# Designing a minibinder for a PTS EIIA type-2 domain

The target was a PTS EIIA type-2 domain-containing protein from Spirochaetota.

Target sequence: MGTLARMVRQECVLLDVDVSAKAEILSCLIQSLYDAGYLSDTELLRRDIMAREAQASTNIGYGCAVPHAHSAALDKSLLAIARLAHPLEADTPDGQPVNLVFLLAGPRDSAGLHLKLLSKLVRLLHDADLRQALLSAADSQAICHLLLEKDT

Starting binder: MLFLFFFFPGLTEEEFFELFDEEADYLDDPQKRAKRSGKGDVDEVFDPLQEIPYDFFDFIVFFLNWKKKNQ

Backbone model:
Amino acid sequence: MGTLARMVRQECVLLDVDVSAKAEILSCLIQSLYDAGYLSDTELLRRDIMAREAQASTNIGYGCAVPHAHSAALDKSLLAIARLAHPLEADTPDGQPVNLVFLLAGPRDSAGLHLKLLSKLVRLLHDADLRQALLSAADSQAICHLLLEKDT
Amino acid sequence: MLFLFFFFPGLTEEEFFELFDEEADYLDDPQKRAKRSGKGDVDEVFDPLQEIPYDFFDFIVFFLNWKKKNQ
């Protein structure tokens, strides 16, 4: 099992998210982390994500966005995922709307681990077959298994 | 780290990420940081976000997009 797949929690993989703005998607993802017991200070995490997003867009193209932050709100690195019910129009490098959002957050004292996780995630998302499999997955468990299978 | 300033058109994706993994290990290892800086003291408070203003995300995305276009 690879390091990135260990960070995803099935209860924080949200399907058919039906919202009209990236900030609402982030709120859903942050709430899923809180509901699952990984986060108690939702406002601190939100603030840290928004501060990072303000520096430069985390839309990578290919229908994907990777909002991410270091935050004292977490004591370990976690990946939360949203698949959108409707593509979100956004300023993206290739003009495609966003349909998959990957929130990666972790503590400040694991900056190197966080960087390795980001690089692995972006590399995996450049695989068109993986992206299509994620969009077609039947449930959150299937998404987690796809990441486990590809994260070697 | 100095080789994070390199954008080498001749690097393979694997070579790029090997260098990148070494830089990530540097960020988490106070002894490696002390050796590179010439400092032997690891008691100093270290904030990796202050020493690296980017989290390297834009650099990773740029490299992968460039390699895909220039295979």

All structures and binding changes here were predicted by computer, not measured.

1. The first variant put tryptophan in place of Asp25, on the binder's second helix, and isoleucine in place of Val61, on its third. Asp25 had formed a salt bridge with target Lys116, and Val61 had touched target Ile60. The predicted effect on binding was detrimental, so the starting design remained the parent. No reliable pose emerged, though losing the charge pair may have hurt.

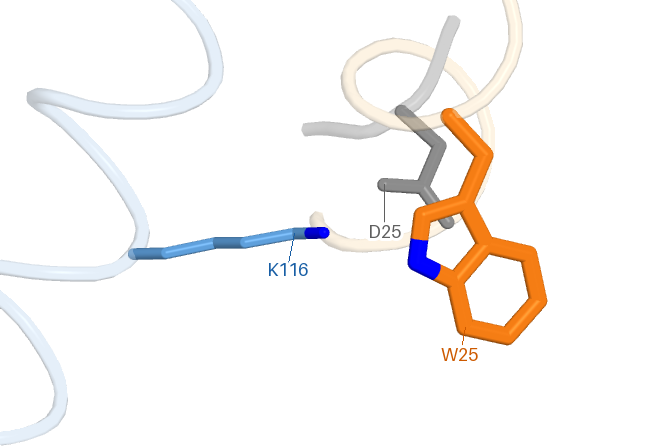
Tryptophan in place of Asp25 near target Lys116, overlaid on the parent's pose, with the old side chain gray, the new orange and target residues blue. Each close-up shows one of several predicted models, with close polar atoms joined by dashes; only those that persist from model to model count as bonds in the text.

2. Next came isoleucine in place of Phe20, which had rested on Leu115 and Ser119 of a target helix. Predicted engagement intensified greatly, and this variant became the parent. Ile20 kept only Leu115, which binder Glu23 now also reached. The smaller side chain perhaps let the helices sit together more comfortably.

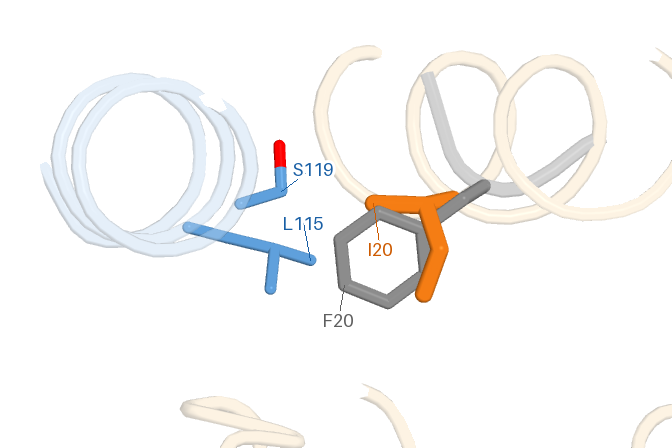
Isoleucine in place of Phe20, with target Leu115 and Ser119.

3. This variant had valine in place of Glu13, leucine in place of Asp21 and Asp28, and threonine in place of Asp25. Glu13 had paired with target Arg123, Asp25 and more loosely Asp21 had met target Lys116, and Asp28 had hydrogen-bonded to the target's Ala111–Leu113 backbone. The modelled interaction was far weaker than the parent's. No dependable pose was found; stripping so much negative charge from opposite a basic helix was a plausible cause.

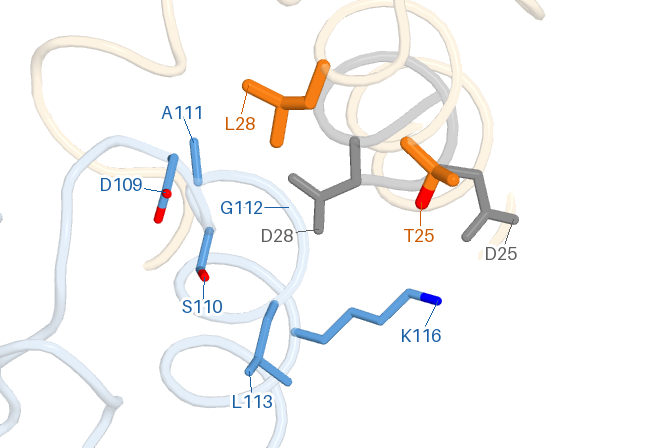
Leucine in place of Asp28 and threonine in place of Asp25, overlaid on the parent's pose near target Asp109–Leu113 and Lys116.

4. The swaps were valine in place of Phe17, alanine in place of Asp25, glutamate in place of Asp55 and phenylalanine in place of Ile60. On the target, Phe17 had touched Ser119 and Arg123, Asp25 Lys116, Asp55 Arg52 and His68, and Ile60 Ser119 and Val122. Together they loosened the predicted grip. Val17 kept only Arg123, Phe60 traded Val122 for Arg123, and Ala25 and Glu55 held nothing consistently. Lost salt bridges probably contributed.

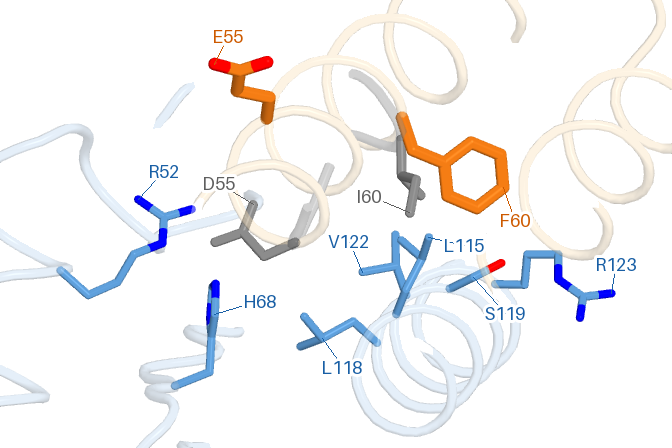
Phenylalanine in place of Ile60 and glutamate in place of Asp55, with target Arg52, His68, Ser119, Val122 and Arg123.

5. This variant carried leucine in place of Gln31, alanine in place of Pro53, histidine in place of Asn65 and aspartate in place of Lys68. The first two had lacked stable contacts, Asn65 had hydrogen-bonded to target Tyr62 and His126, and Lys68 had grazed Tyr62. It was predicted to bind more strongly and became the parent. His65 bonded to the backbone of target Ile60 and nestled against Tyr62, Pro93 and Asp94, while Asp68 took over Asn65's hydrogen bonds. Ala53 made light contacts and Leu31 none that lasted. Better anchoring at the third helix's end may explain the gain, though no swap was isolated.

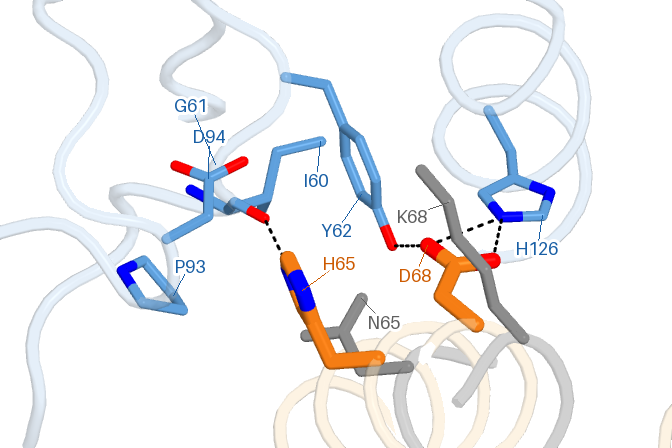
Histidine in place of Asn65 and aspartate in place of Lys68, with target Ile60, Tyr62, Pro93, Asp94 and His126.

6. Next came tyrosine in place of Glu13, histidine in place of Phe46, valine in place of Ala53 and serine in place of Phe57. On the target, Glu13 had paired with Arg123, Phe46 had met Arg108 and Asp109, and Ala53 had brushed His70, Ala111 and Leu115. Phe57 had filled a pocket of Thr58, Ile60, Val66, His68, Leu118 and Val122. The computed effect was unfavorable. Tyr13 moved to target His126, while His46 and Val53 disengaged. Ser57 bonded to target Arg52 and His68 but probably left the largely hydrophobic pocket underfilled.

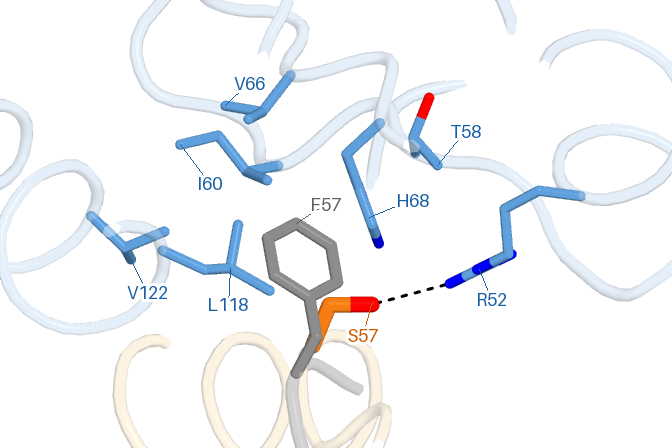
Serine in place of Phe57, with target Arg52, Thr58, Ile60, Val66, His68, Leu118 and Val122.

7. A single swap put serine in place of Asp28, which had touched target Ser110 and bonded to the Gly112 and Leu113 backbone. Predicted engagement stayed about level, and the parent was kept. Ser28 only skimmed Gly112 and Leu113. Fresh packing by binder Glu23 and Ala53 may have compensated.

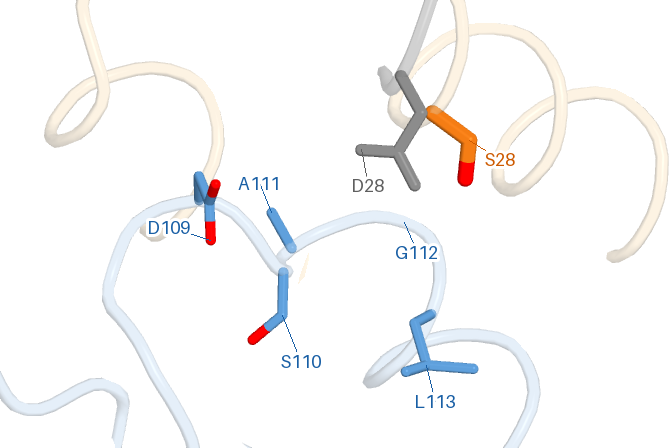
Serine in place of Asp28, with target Asp109–Leu113.

8. This variant had serine in place of Asp25, the partner of target Lys116, and aspartate in place of Tyr54, which had lain against target Arg52, His68 and His70, hydrogen-bonding to the last. The modelled interaction roughly matched that of the parent, which stayed. Ser25 hydrogen-bonded to Lys116, while Asp54 paired with Arg52 and bonded to His68. These polar links seemed to offset the losses.

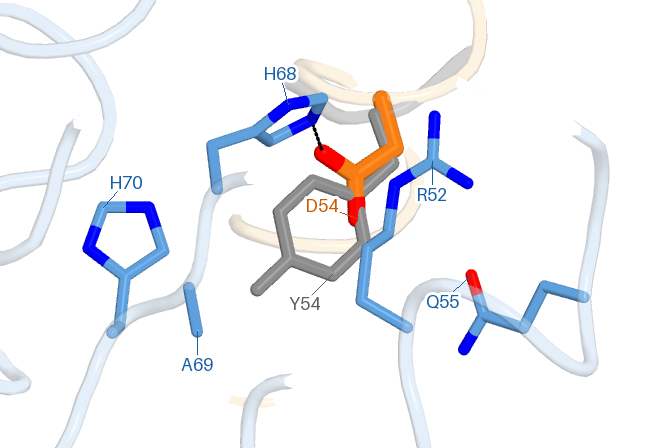
Aspartate in place of Tyr54, with target Arg52, Gln55 and His68–His70.

9. The swaps were glycine in place of Ala24, which had sat against target Gly112, Leu115 and Lys116, and leucine in place of Ile60, which had met target Ser119 and Val122. The predicted grip slackened. Gly24 barely reached its neighbors, Leu60 kept both partners, and binder Glu13 lost its salt bridge to target Arg123. Leucine's different branching may have fitted less well, but the contacts did not settle this.

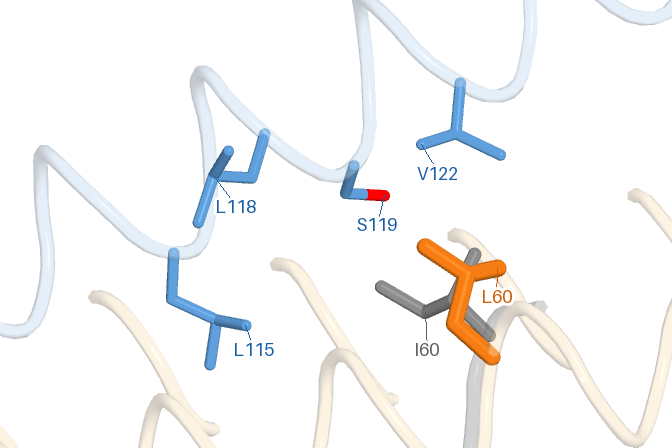
Leucine in place of Ile60, with target Leu115, Leu118, Ser119 and Val122.

10. Next came proline in place of Tyr54, beside target Arg52, His68 and His70, and alanine in place of the pocket-filling Phe57. This variant was expected to bind more weakly than the parent. Pro54 only grazed target Gln55, and Ala57 hardly reached target Arg52, His68 and Leu118. Losing both rings probably hollowed the interface, and proline may have strained the helix.

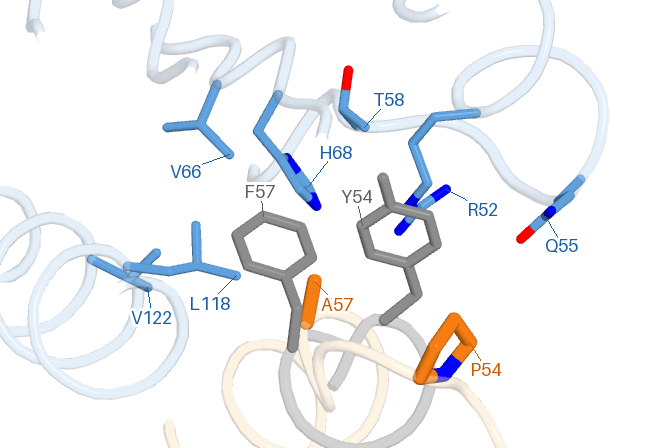
Alanine in place of Phe57 and proline in place of Tyr54, with target Arg52, Gln55, Val66, His68, Leu118 and Val122.

11. This variant combined glycine in place of Ala24, opposite target Gly112, Leu115 and Lys116, with arginine in place of Gln50, which had touched target His70. The predicted effect was favorable, making it the parent. Gly24 made only faint contact, and Arg50 kept His70 despite approaching the like-charged target Arg108. Binder Asp28 gained a hydrogen bond to target Ser110, and binder Phe46 reached His70. A subtle reseating may have helped; glycine's different result in variant 9 cautioned against crediting it alone.

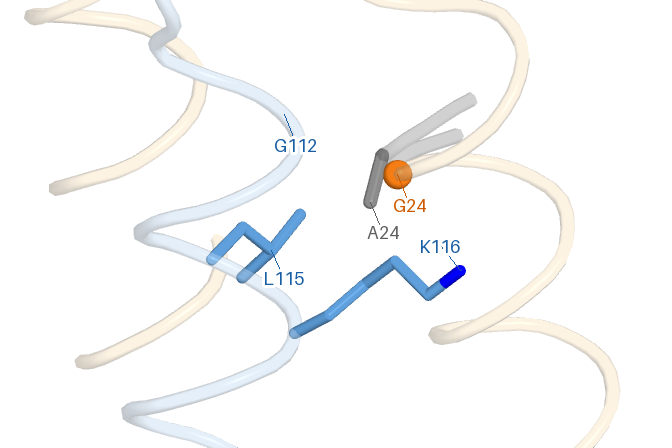
Glycine in place of Ala24, with target Gly112, Leu115 and Lys116.

12. The swaps were lysine in place of Glu14, arginine in place of Lys35, methionine in place of Leu49 and glutamine in place of Glu51. The first three had brushed target Arg123, Asp109 and Ala111, respectively, and Glu51 had bonded to target Gln55. Predicted engagement faded sharply. Arg35 lost contact, but the others kept theirs, leaving the large drop poorly explained. Added positive charge near a basic surface was one possibility.

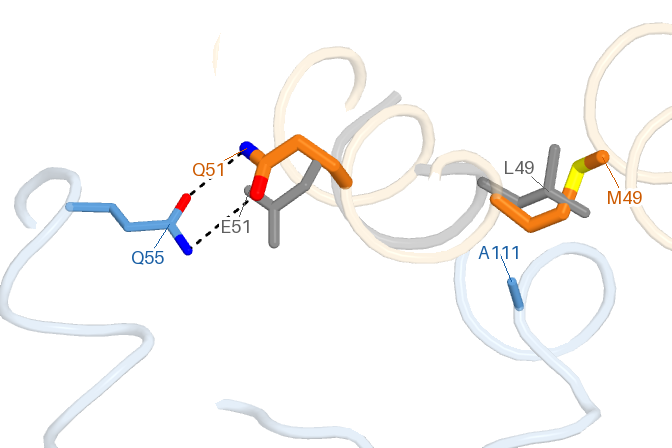
Glutamine in place of Glu51 and methionine in place of Leu49, with target Gln55 and Ala111.

13. One swap put glutamate in place of Asp43, which had paired with Arg108 on a target loop. The modelled interaction was weaker than the parent's. The salt bridge survived, but binder Asp28 lost target Ser110 and binder Leu27 lost target Ala111. The longer side chain perhaps shifted the binder along this loop.

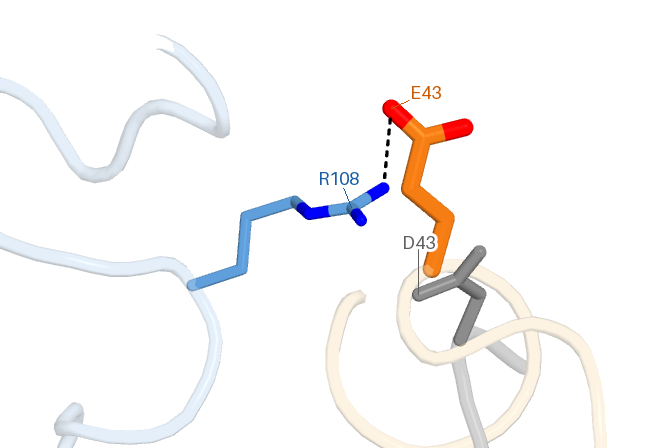
Glutamate in place of Asp43, with target Arg108.

14. This variant had alanine in place of Gly24, isoleucine in place of Phe46, and glutamine in place of Arg50 and His65. On the target, Gly24 had skimmed Gly112, Leu115 and Lys116; Phe46 had covered His70, Arg108, Ser110 and Ala111; Arg50 had touched His70; and His65 had held Ile60, Tyr62, Pro93 and Asp94. These swaps loosened the computed grip. Ala24 packed more closely and Gln50 kept His70, but Ile46 met only Arg108 and Asp109, and Gln65 only Pro93. The missing rings probably mattered.

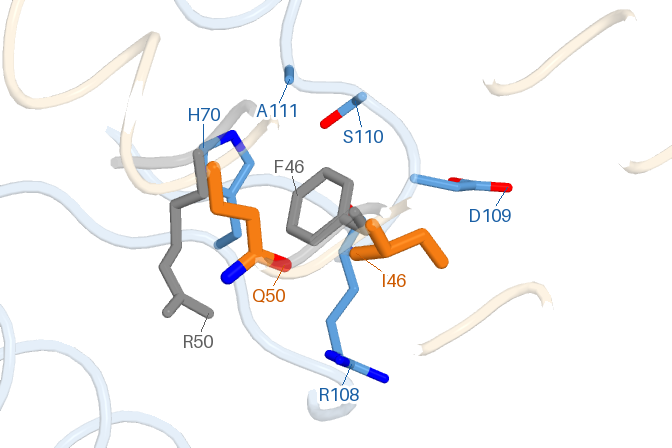
Isoleucine in place of Phe46 and glutamine in place of Arg50, with target His70 and Arg108–Ala111.

15. Next came tyrosine in place of Phe56, which had leaned on target Leu115. This variant was predicted to bind far more weakly. Tyr56 still met Leu115, but binder Asp28 lost its bond to target Ser110, and binder Asp43 its salt bridge to target Arg108. The added hydroxyl may have been hard to accommodate in this nonpolar spot.

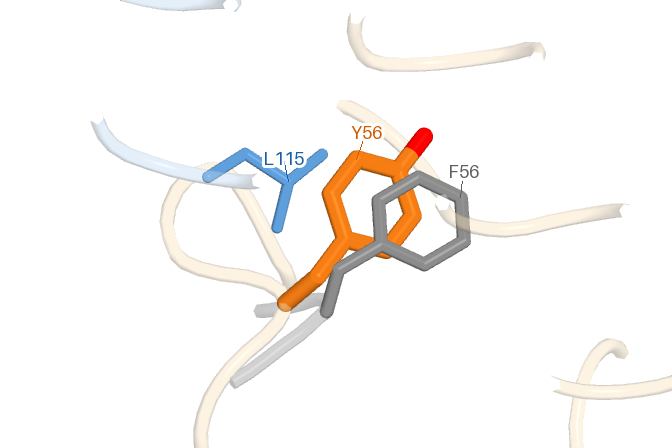
Tyrosine in place of Phe56, with target Leu115.

16. This variant combined serine in place of Asp28, which had gripped target Ser110–Gly112, with aspartate in place of Tyr54, which had touched target Arg52 and His68. The predicted effect was strongly detrimental. Ser28 bonded only to target Leu113's backbone, Asp54 again engaged Arg52 and His68, and binder Phe46 lost Ser110 and Ala111. Both swaps had appeared in neutral variants, so either their combination or this parent's greater reliance on the Ser110 region probably mattered.

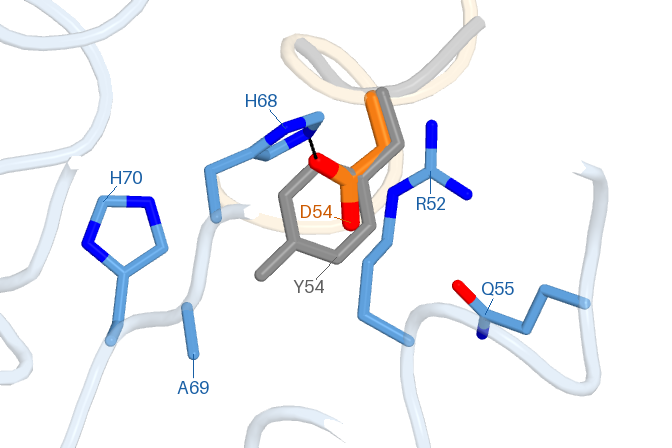
Aspartate in place of Tyr54, with target Arg52, Gln55 and His68–His70.

The best design was variant 11, carrying the swaps of variants 2, 5 and 11. It had a confidently modelled interface and was predicted to bind far better than the starting design.

Final binder: MLFLFFFFPGLTEEEFFELIDEEGDYLDDPLKRAKRSGKGDVDEVFDPLREIAYDFFDFIVFFLHWKDKNQ

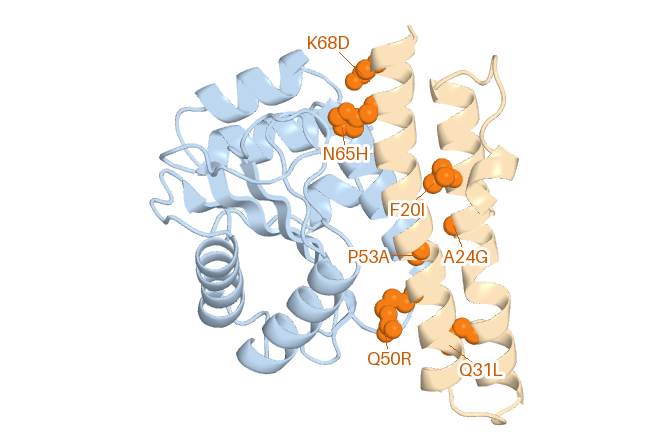
The final complex, with the target pale blue, the binder pale orange and side chains differing from the start as orange spheres.

The predictions favored a hydrophobic center: binder Phe57 in the pocket around target Val66 and Leu118, Ile60 against target Val122, and Ile20 and Phe56 on target Leu115. Around it, they favored acidic binder residues at 13, 25, 43 and 58, facing target Arg123, Lys116, Arg108 and Arg52. Binder Asp28 and Phe46 held the region around target Ser110, while His65 and Asp68 secured the area near target Tyr62 and His126. Much of this evidence came from combined swaps.

The clearest things to avoid, by these predictions, were a return to phenylalanine at binder position 20, tyrosine at 56 and glutamate at 43. Variants that shrank Phe57, removed several acids, or replaced Asp28 and Tyr54 together were also disfavored.